# Side-chain replacements in a nanobody against a bacterial methyltransferase

An arginine projected from a helix of the target, among glutamates and small apolar patches, and met two tyrosines and an aspartate of the starting nanobody. The target was bacterial 5-methyltetrahydropteroyltriglutamate/homocysteine S-methyltransferase, possibly a single domain of it.

Target sequence: MTILNHTLGFPRVGLRRELKKAQESYWAGNSTREELLAVGRELRARHWDQQKQAGIDLLPVGDFAWYDHVLTTSLLLGNVPPRHQNKDGSVDIDTLFRIGRGRAPTGEPAAAAEMTKWFNTNYHYMVPEFVKGQQFKLTWTQLLEEVDEALALGHKVKPVLLGPVTYLWLGKVKGEQLIA

Starting nanobody (VHH, 126 residues): EVQLVESGGGLVQPGGSLRLSCAASGFDFSAYYIYWVRQAPGKGLEWVATILPSGSTTYYVDSVKGRFTISRDNAKKSLYLQMNSLRAEDTAVYYCARLRDYYESSSYPLGRGYYRGQGTLVTVSS

Modelled complex:
Amino acid sequence: MTILNHTLGFPRVGLRRELKKAQESYWAGNSTREELLAVGRELRARHWDQQKQAGIDLLPVGDFAWYDHVLTTSLLLGNVPPRHQNKDGSVDIDTLFRIGRGRAPTGEPAAAAEMTKWFNTNYHYMVPEFVKGQQFKLTWTQLLEEVDEALALGHKVKPVLLGPVTYLWLGKVKGEQLIA
Amino acid sequence: EVQLVESGGGLVQPGGSLRLSCAASGFDFSAYYIYWVRQAPGKGLEWVATILPSGSTTYYVDSVKGRFTISRDNAKKSLYLQMNSLRAEDTAVYYCARLRDYYESSSYPLGRGYYRGQGTLVTVSS
């Protein structure tokens, strides 16, 4: 079972194939980061239009994920395992890919995060890793950018977030480091 | 070095027409949504219209549907807004805009937002 097939938070039909193709092209060095991000923008716009055509007036934002929603939440909150952190403290899409698959076009390869099932479902997620004294701050703000995108297309939106209790419940403390 | 320069505003009577232009430079124009916003005197910004990178899909605020047409010419890196049947309520400064990507911020995450030009004034008055 591949992580890529189960960690995308997007509807699976059609859009998943396009996204996978774009990601594989990026990982292979056949396209640029800007080209990958542009595919994401196009897929989000198309998905919102389909929902609006189906009669949804208040469109969800945050249901798109490059990998999986739990990993996206980790990056939003600045929860990046030390082994995957960039030296300059930045958090980018390659940080996401290193956590999810162990490597990316930039940065040092390191062990991917654990993947496990959500209860008794076929949904899998990347297990959040916490350290002792874990702090949270906004770092990778893709959710906020997606809100701005949907508003720039004239949509009314509702952001979709994991609850803080749910997020903590899904995570684990790794090694000798602990969180509160 | 993203630059957007609006032009074509002016004074026009109700029922008249204007065509606004926006010249873009410093980025891959064909890869981005580009949109128009406006600011009426003493009011906040209002989104007006957006066009997808290919030009194939357009979006409009309800108050301008059927009267305004957004278009783009990717070869000329230009965005246009044809405004017909103008009303007094359309009086505003019009800006063209592009959203920032996360890597274009000098202060992450505080650099979120959009690029816009200085705007072009449209006055609709008898």

All structures and binding effects described here were computed, not measured. Numbering runs sequentially along each chain and follows no antibody scheme. Residues belong to the binder unless assigned to the target.

1. The first variant combined L99K and Y103W in CDR3. Leu99 had rested on target Asp148 and Glu149, and Tyr103 on target Arg33 and Leu37. The variant was predicted to perform worse than the starting design. No reliable pose emerged. The larger indole or the added charge may have fitted poorly, but their effects could not be separated.

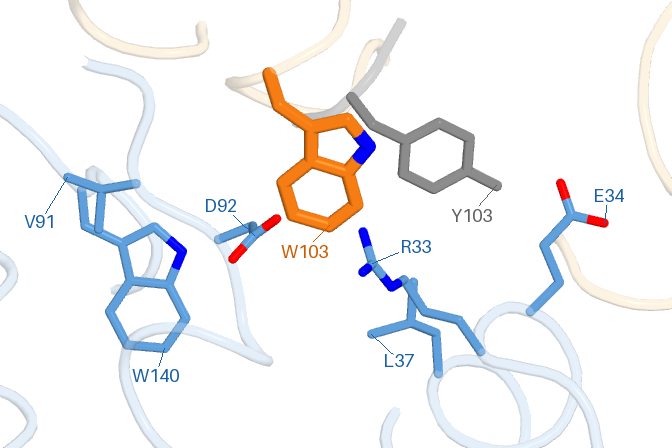
Y103W near target Arg33 and Leu37, with the old side chain gray, the new one orange and target residues blue. Here and below, any dashes link polar atoms that lie close in one sampled model; some don't hold up in repeat predictions, and the text doesn't count them.

2. A31S in CDR1 was paired with L99F. Ala31 had grazed target Ala38 and Arg41, while Leu99 lay against target Asp148 and Glu149. The binder ranked alongside the starting design in predicted binding. Ser31 touched target Glu34 and hydrogen-bonded through its backbone to target Arg41, and Phe99 additionally reached target Ala152. CDR2 gained contacts with target Glu42, but Pro109 left target Leu138, so gains and losses may have balanced.

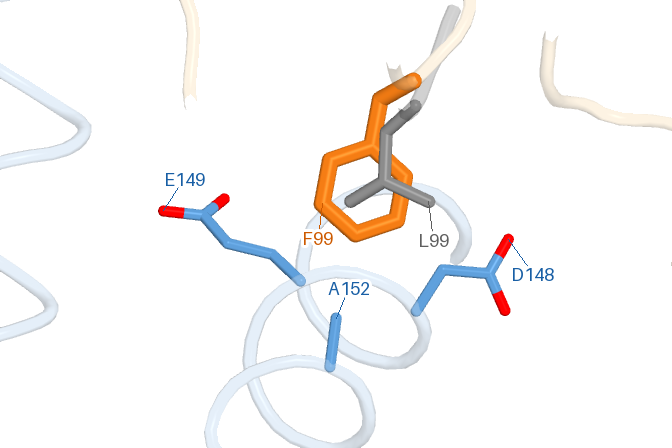
L99F beside target Asp148, Glu149 and Ala152.

3. Y33G in CDR1 and Y108L in CDR3 replaced two tyrosines. Tyr33 had touched target Arg41, Glu149 and Leu153 and hydrogen-bonded to the arginine's backbone. Tyr108 had lain against target Thr139 and Trp140, bonding to their backbones. Predicted binding was greatly diminished, and the binder could not be placed with confidence. Glycine probably left a cavity and leucine could not replace the hydroxyl's bonds, though either loss might have dominated.

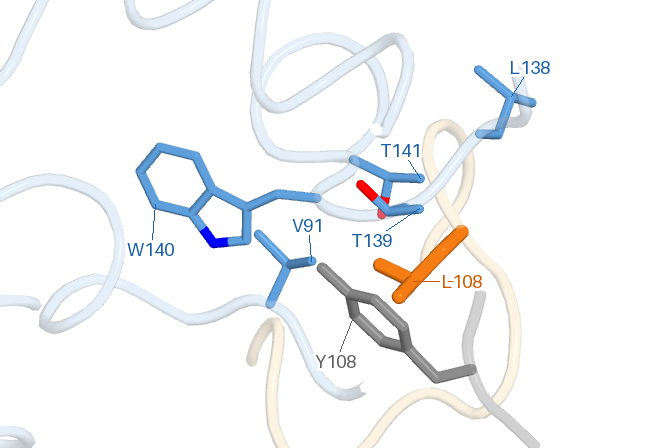
Y108L near target Thr139 and Trp140, with the variant laid onto the earlier design's pose.

4. L99G and P109Y altered CDR3, where Leu99 had met target Asp148 and Glu149, and Pro109 the target's loop residue Leu138. The variant was predicted to perform on par with the starting design. Gly99 made no lasting contact, while Tyr109 kept the proline's partner. Tyr102 lost its backbone hydrogen bond to target Glu145, and CDR2 gained contacts with target Glu42, which may have compensated.

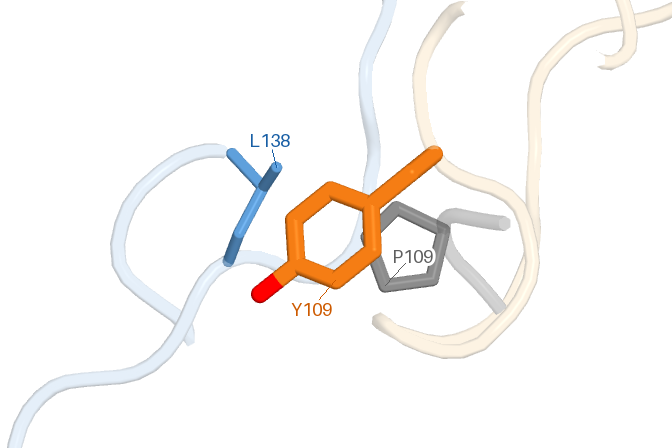
P109Y beside target Leu138, with the old binder laid onto the new pose.

5. S56N in CDR2 accompanied P109Y. Ser56 had no steady partner, and Pro109 had touched target Leu138. The computed ranking placed this binder alongside the starting design. Neither new side chain engaged the target consistently, suggesting that both positions were peripheral.

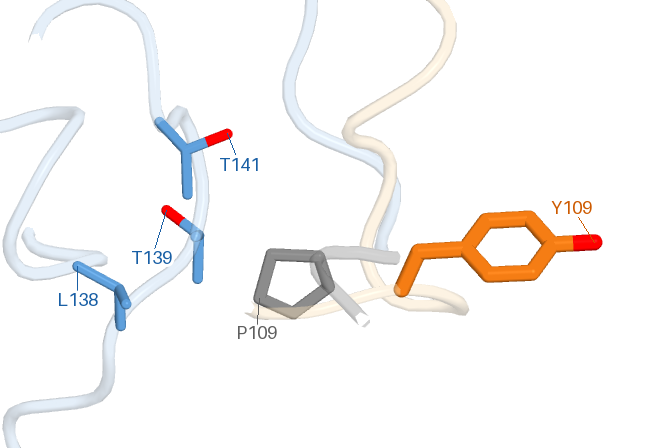
P109Y near target Leu138, Thr139 and Thr141.

6. P109D substituted an acid for the proline resting on target Leu138. Predicted binding appeared unaffected. Asp109 found no stable partner, while Pro53 gained contact with target Glu42. The proline's packing apparently contributed little.

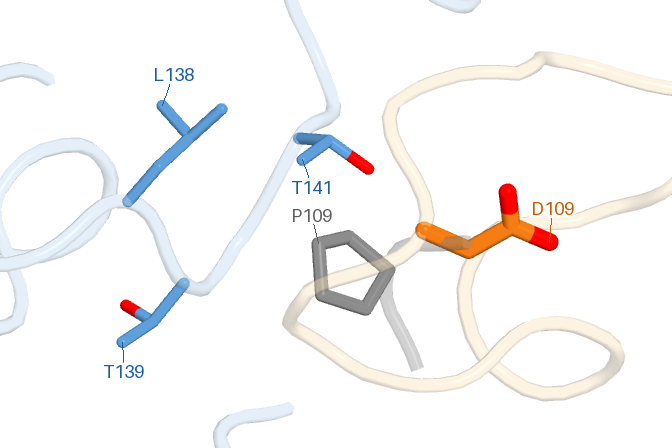
P109D near target Leu138, Thr139 and Thr141.

7. P109Y alone exchanged the same proline, beside target Leu138, for an aromatic residue. In the model, this variant performed on par with the starting design. Tyr109 lay against target Leu144, and Tyr102 gained target Gln142. That Tyr109 had no consistent partner across variants suggested a permissive edge of the interface.

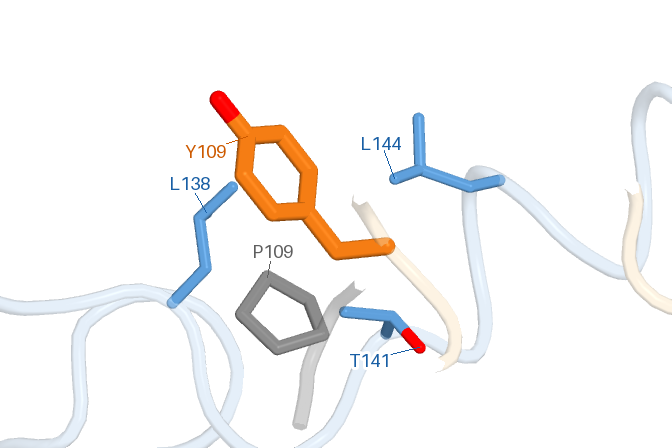
P109Y near target Leu138 and Leu144, with the old binder laid onto the new pose.

8. Y103K replaced the CDR3 ring lying against target Arg33 and Leu37. The binder ranked far below the starting design in predicted binding and had no dependable pose. Lysine probably covered the leucine less well than a flat ring, while bringing positive charge near the arginine.

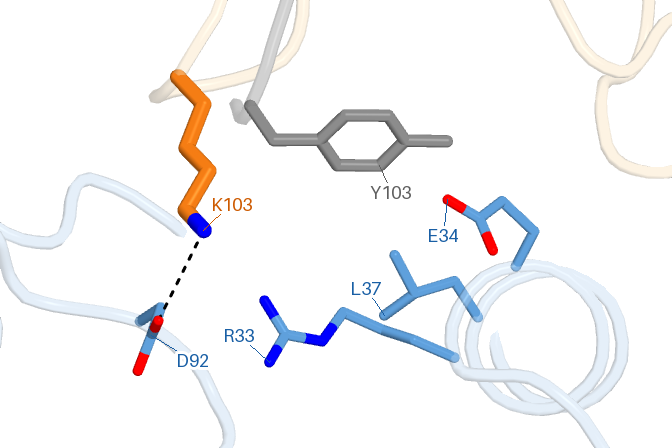
Y103K among target Arg33, Glu34, Leu37 and Asp92.

9. Y32R and Y33E put charges into CDR1. Tyr32 had hydrogen-bonded to target Glu34 and leaned on target Arg41, and Tyr33 had spanned target Arg41, Glu149 and Leu153. Predicted binding was diminished, with no trustworthy pose. Although opposite charges were available nearby, flexible charged chains apparently could not stand in for this pair of rings. The starting design remained the best design so far.

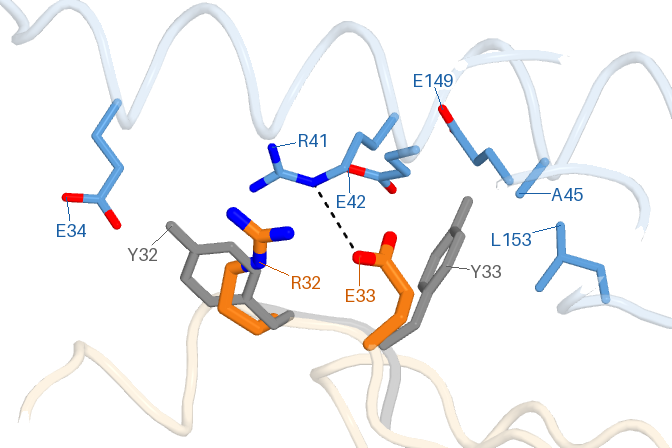
Y32R and Y33E near target Glu34, Arg41, Glu149 and Leu153.

10. Y33F removed only the hydroxyl of Tyr33, which had bonded to the backbone of target Arg41. The variant was predicted to perform better than the best design so far and was carried forward. Phe33 gave up the arginine, kept target Glu149 and Leu153, and added target Ala152. With no hydroxyl to satisfy, the ring may have settled more comfortably on this largely apolar patch.

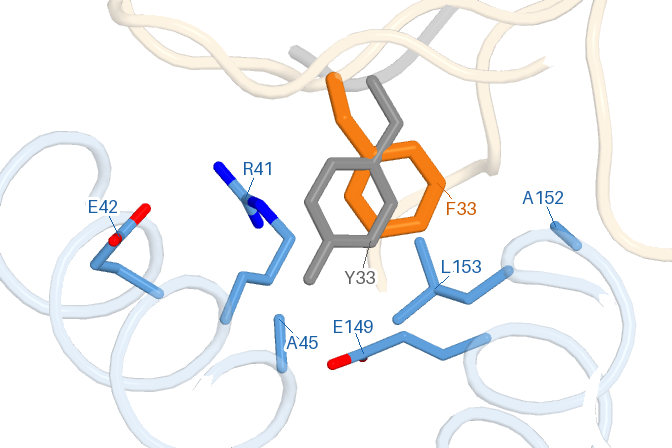
Y33F among target Arg41, Glu149, Ala152 and Leu153.

11. P109Y was next made in the Phe33 design, where Pro109 still touched target Leu138. The binder was expected to rank alongside the best design so far. Tyr109 formed no persistent contact, again consistent with a tolerant position.

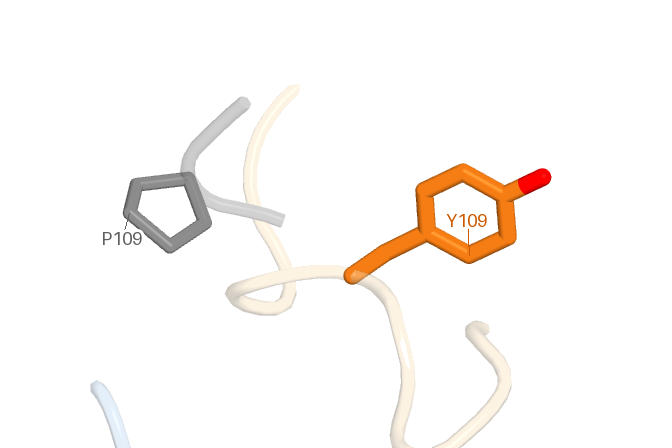
P109Y with the old binder laid onto the new pose and no target residue close enough to draw.

12. Y103F took the hydroxyl from Tyr103, which in this design rested on target Leu37. Modelled binding appeared unaffected. Phe103 touched target Arg33 and Leu37, while Tyr32 lost its packing against target Glu34. Set beside the lysine variant, this suggested that the ring mattered more than its hydroxyl.

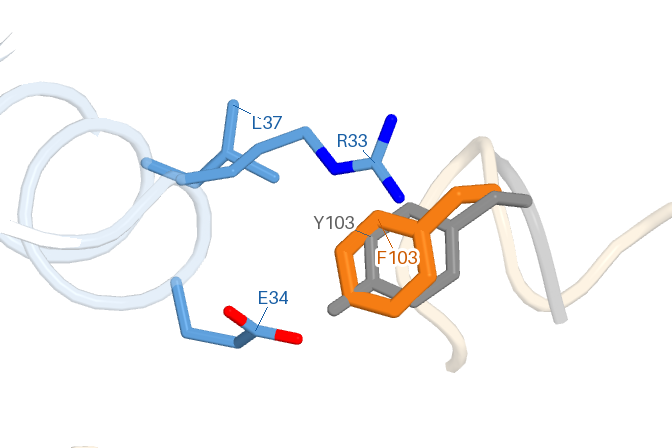
Y103F beside target Arg33, Glu34 and Leu37.

13. D28R in CDR1 was combined with Y114A in CDR3. Asp28 had sat near the like charge of target Glu34, and Tyr114 had no regular target contact. The variant was predicted to outperform the best design so far, and both replacements were kept. Arg28 formed salt bridges with target Glu34 and Glu35, while Ala114 remained unengaged. Turning repulsion into attraction was a plausible explanation, although neither replacement was tested alone.

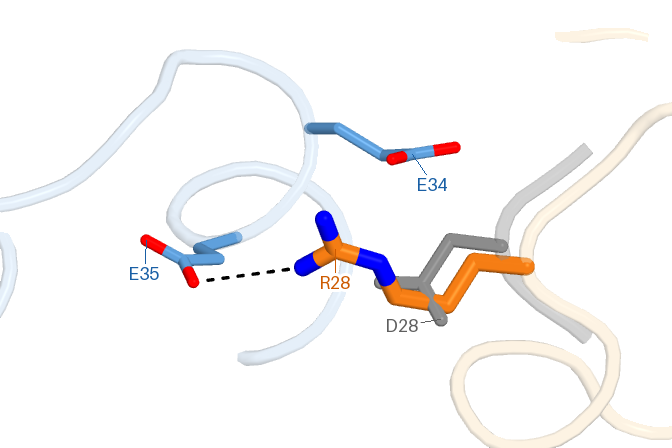
D28R beside target Glu34 and Glu35.

14. L52I changed the branching of the CDR2 leucine that touched target Ala45. The binder ranked below the best design so far in predicted binding. Ile52 had no steady contact, Phe33 shifted from target Ala152 toward target Arg41 and Ala45, and Pro53 met target Glu42. Branching nearer the backbone may have spoiled the fit and disturbed the neighbouring ring.

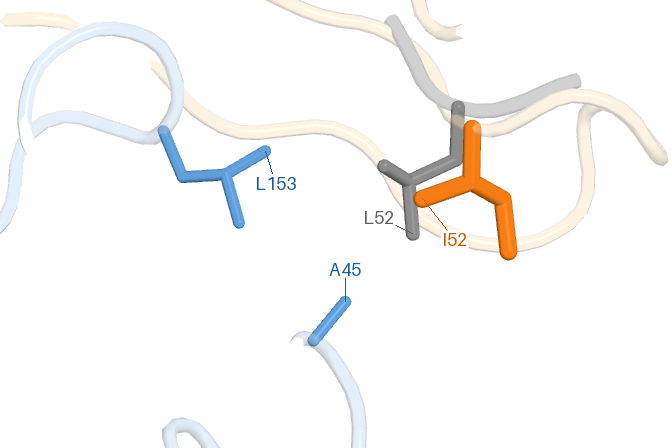
L52I near target Ala45 and Leu153.

15. A31W in CDR1 came with D101V in CDR3. Both old residues had engaged target Arg41, Ala31 through a backbone hydrogen bond and Asp101 through a salt bridge. Predicted binding was enhanced, and the pair was carried forward. Trp31 kept the backbone bond and spread over target Glu34, Glu35 and Ala38. Val101 only brushed target Arg41 and Glu145, and Arg28 lost its bridge to target Glu35. Broader packing, or a lower cost of stripping water from position 101, may have outweighed the lost bridges.

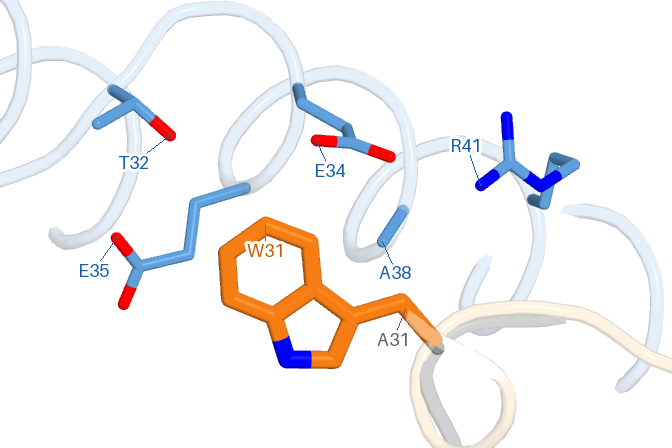
A31W near target Glu34, Glu35, Ala38 and Arg41.

16. F33N put a small amide in place of the ring against target Glu149, Ala152 and Leu153. The variant was predicted to perform far worse than the best design so far, and its pose was uncertain. In agreement with the glycine and glutamate variants, this single replacement pointed to a need for a large apolar surface here.

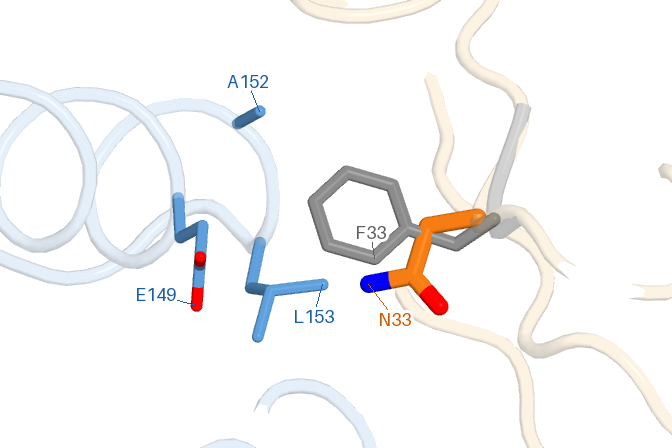
F33N near target Glu149, Ala152 and Leu153, with the variant laid onto the earlier design's pose.

17. R28T and W31S shortened two CDR1 side chains. Arg28 by then only skimmed target Glu34, while Trp31 covered target Glu34, Glu35 and Ala38. The binder ranked alongside the best design so far in predicted binding, and the pair was not kept. Thr28 hydrogen-bonded to target Glu34, and Ser31 retained the backbone bond to target Arg41. Either the tryptophan's packing was dispensable or the threonine perhaps made up for it.

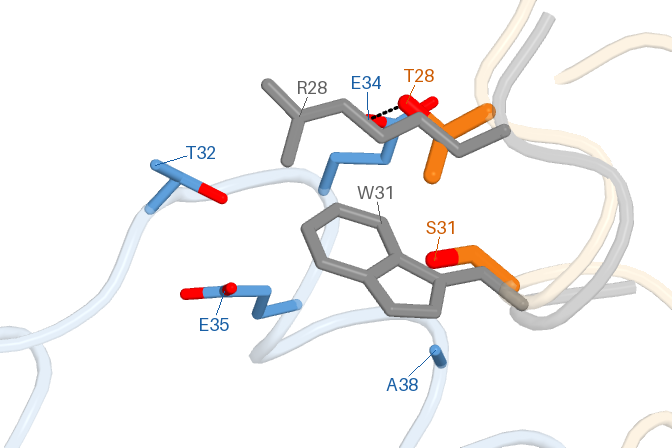
R28T and W31S near target Glu34, Glu35 and Ala38.

The best design overall was variant 15, carrying D28R, A31W, Y33F, D101V and Y114A. It ranked far above the starting design in predicted binding, and its interface was modelled with moderate confidence.

Final sequence: EVQLVESGGGLVQPGGSLRLSCAASGFRFSWYFIYWVRQAPGKGLEWVATILPSGSTTYYVDSVKGRFTISRDNAKKSLYLQMNSLRAEDTAVYYCARLRVYYESSSYPLGRGAYRGQGTLVTVSS

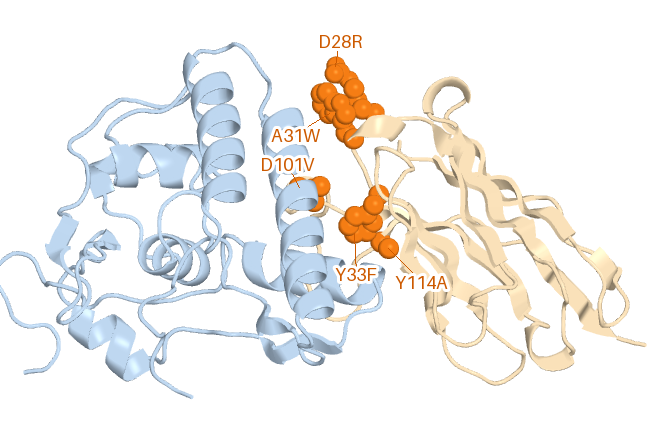
The final complex, with the target pale blue, the binder pale orange and side chains that differ from the start as orange spheres.

The predictions favored a binder with aromatic rings on two helical patches: phenylalanine at 33 against target Glu149, Ala152 and Leu153, and tyrosine or phenylalanine at 103 against target Arg33 and Leu37. Leucine at 52 suited target Ala45. Near target Glu34, the higher-ranked designs had arginine or threonine at 28 in place of an acid, and the best carried valine at 101, although these replacements were never isolated. Positions 31 and 109 accepted varied side chains.

Several unvaried residues supported the modelled interface. Tyr35, Trp47, Thr50 and Tyr59 gathered around target Ala152 and Leu153, and Tyr102 lay against target Asp92 and Trp140. The predictions argued against a small polar residue at 33, charges replacing the rings at 32 and 33 together, lysine at 103 and isoleucine at 52.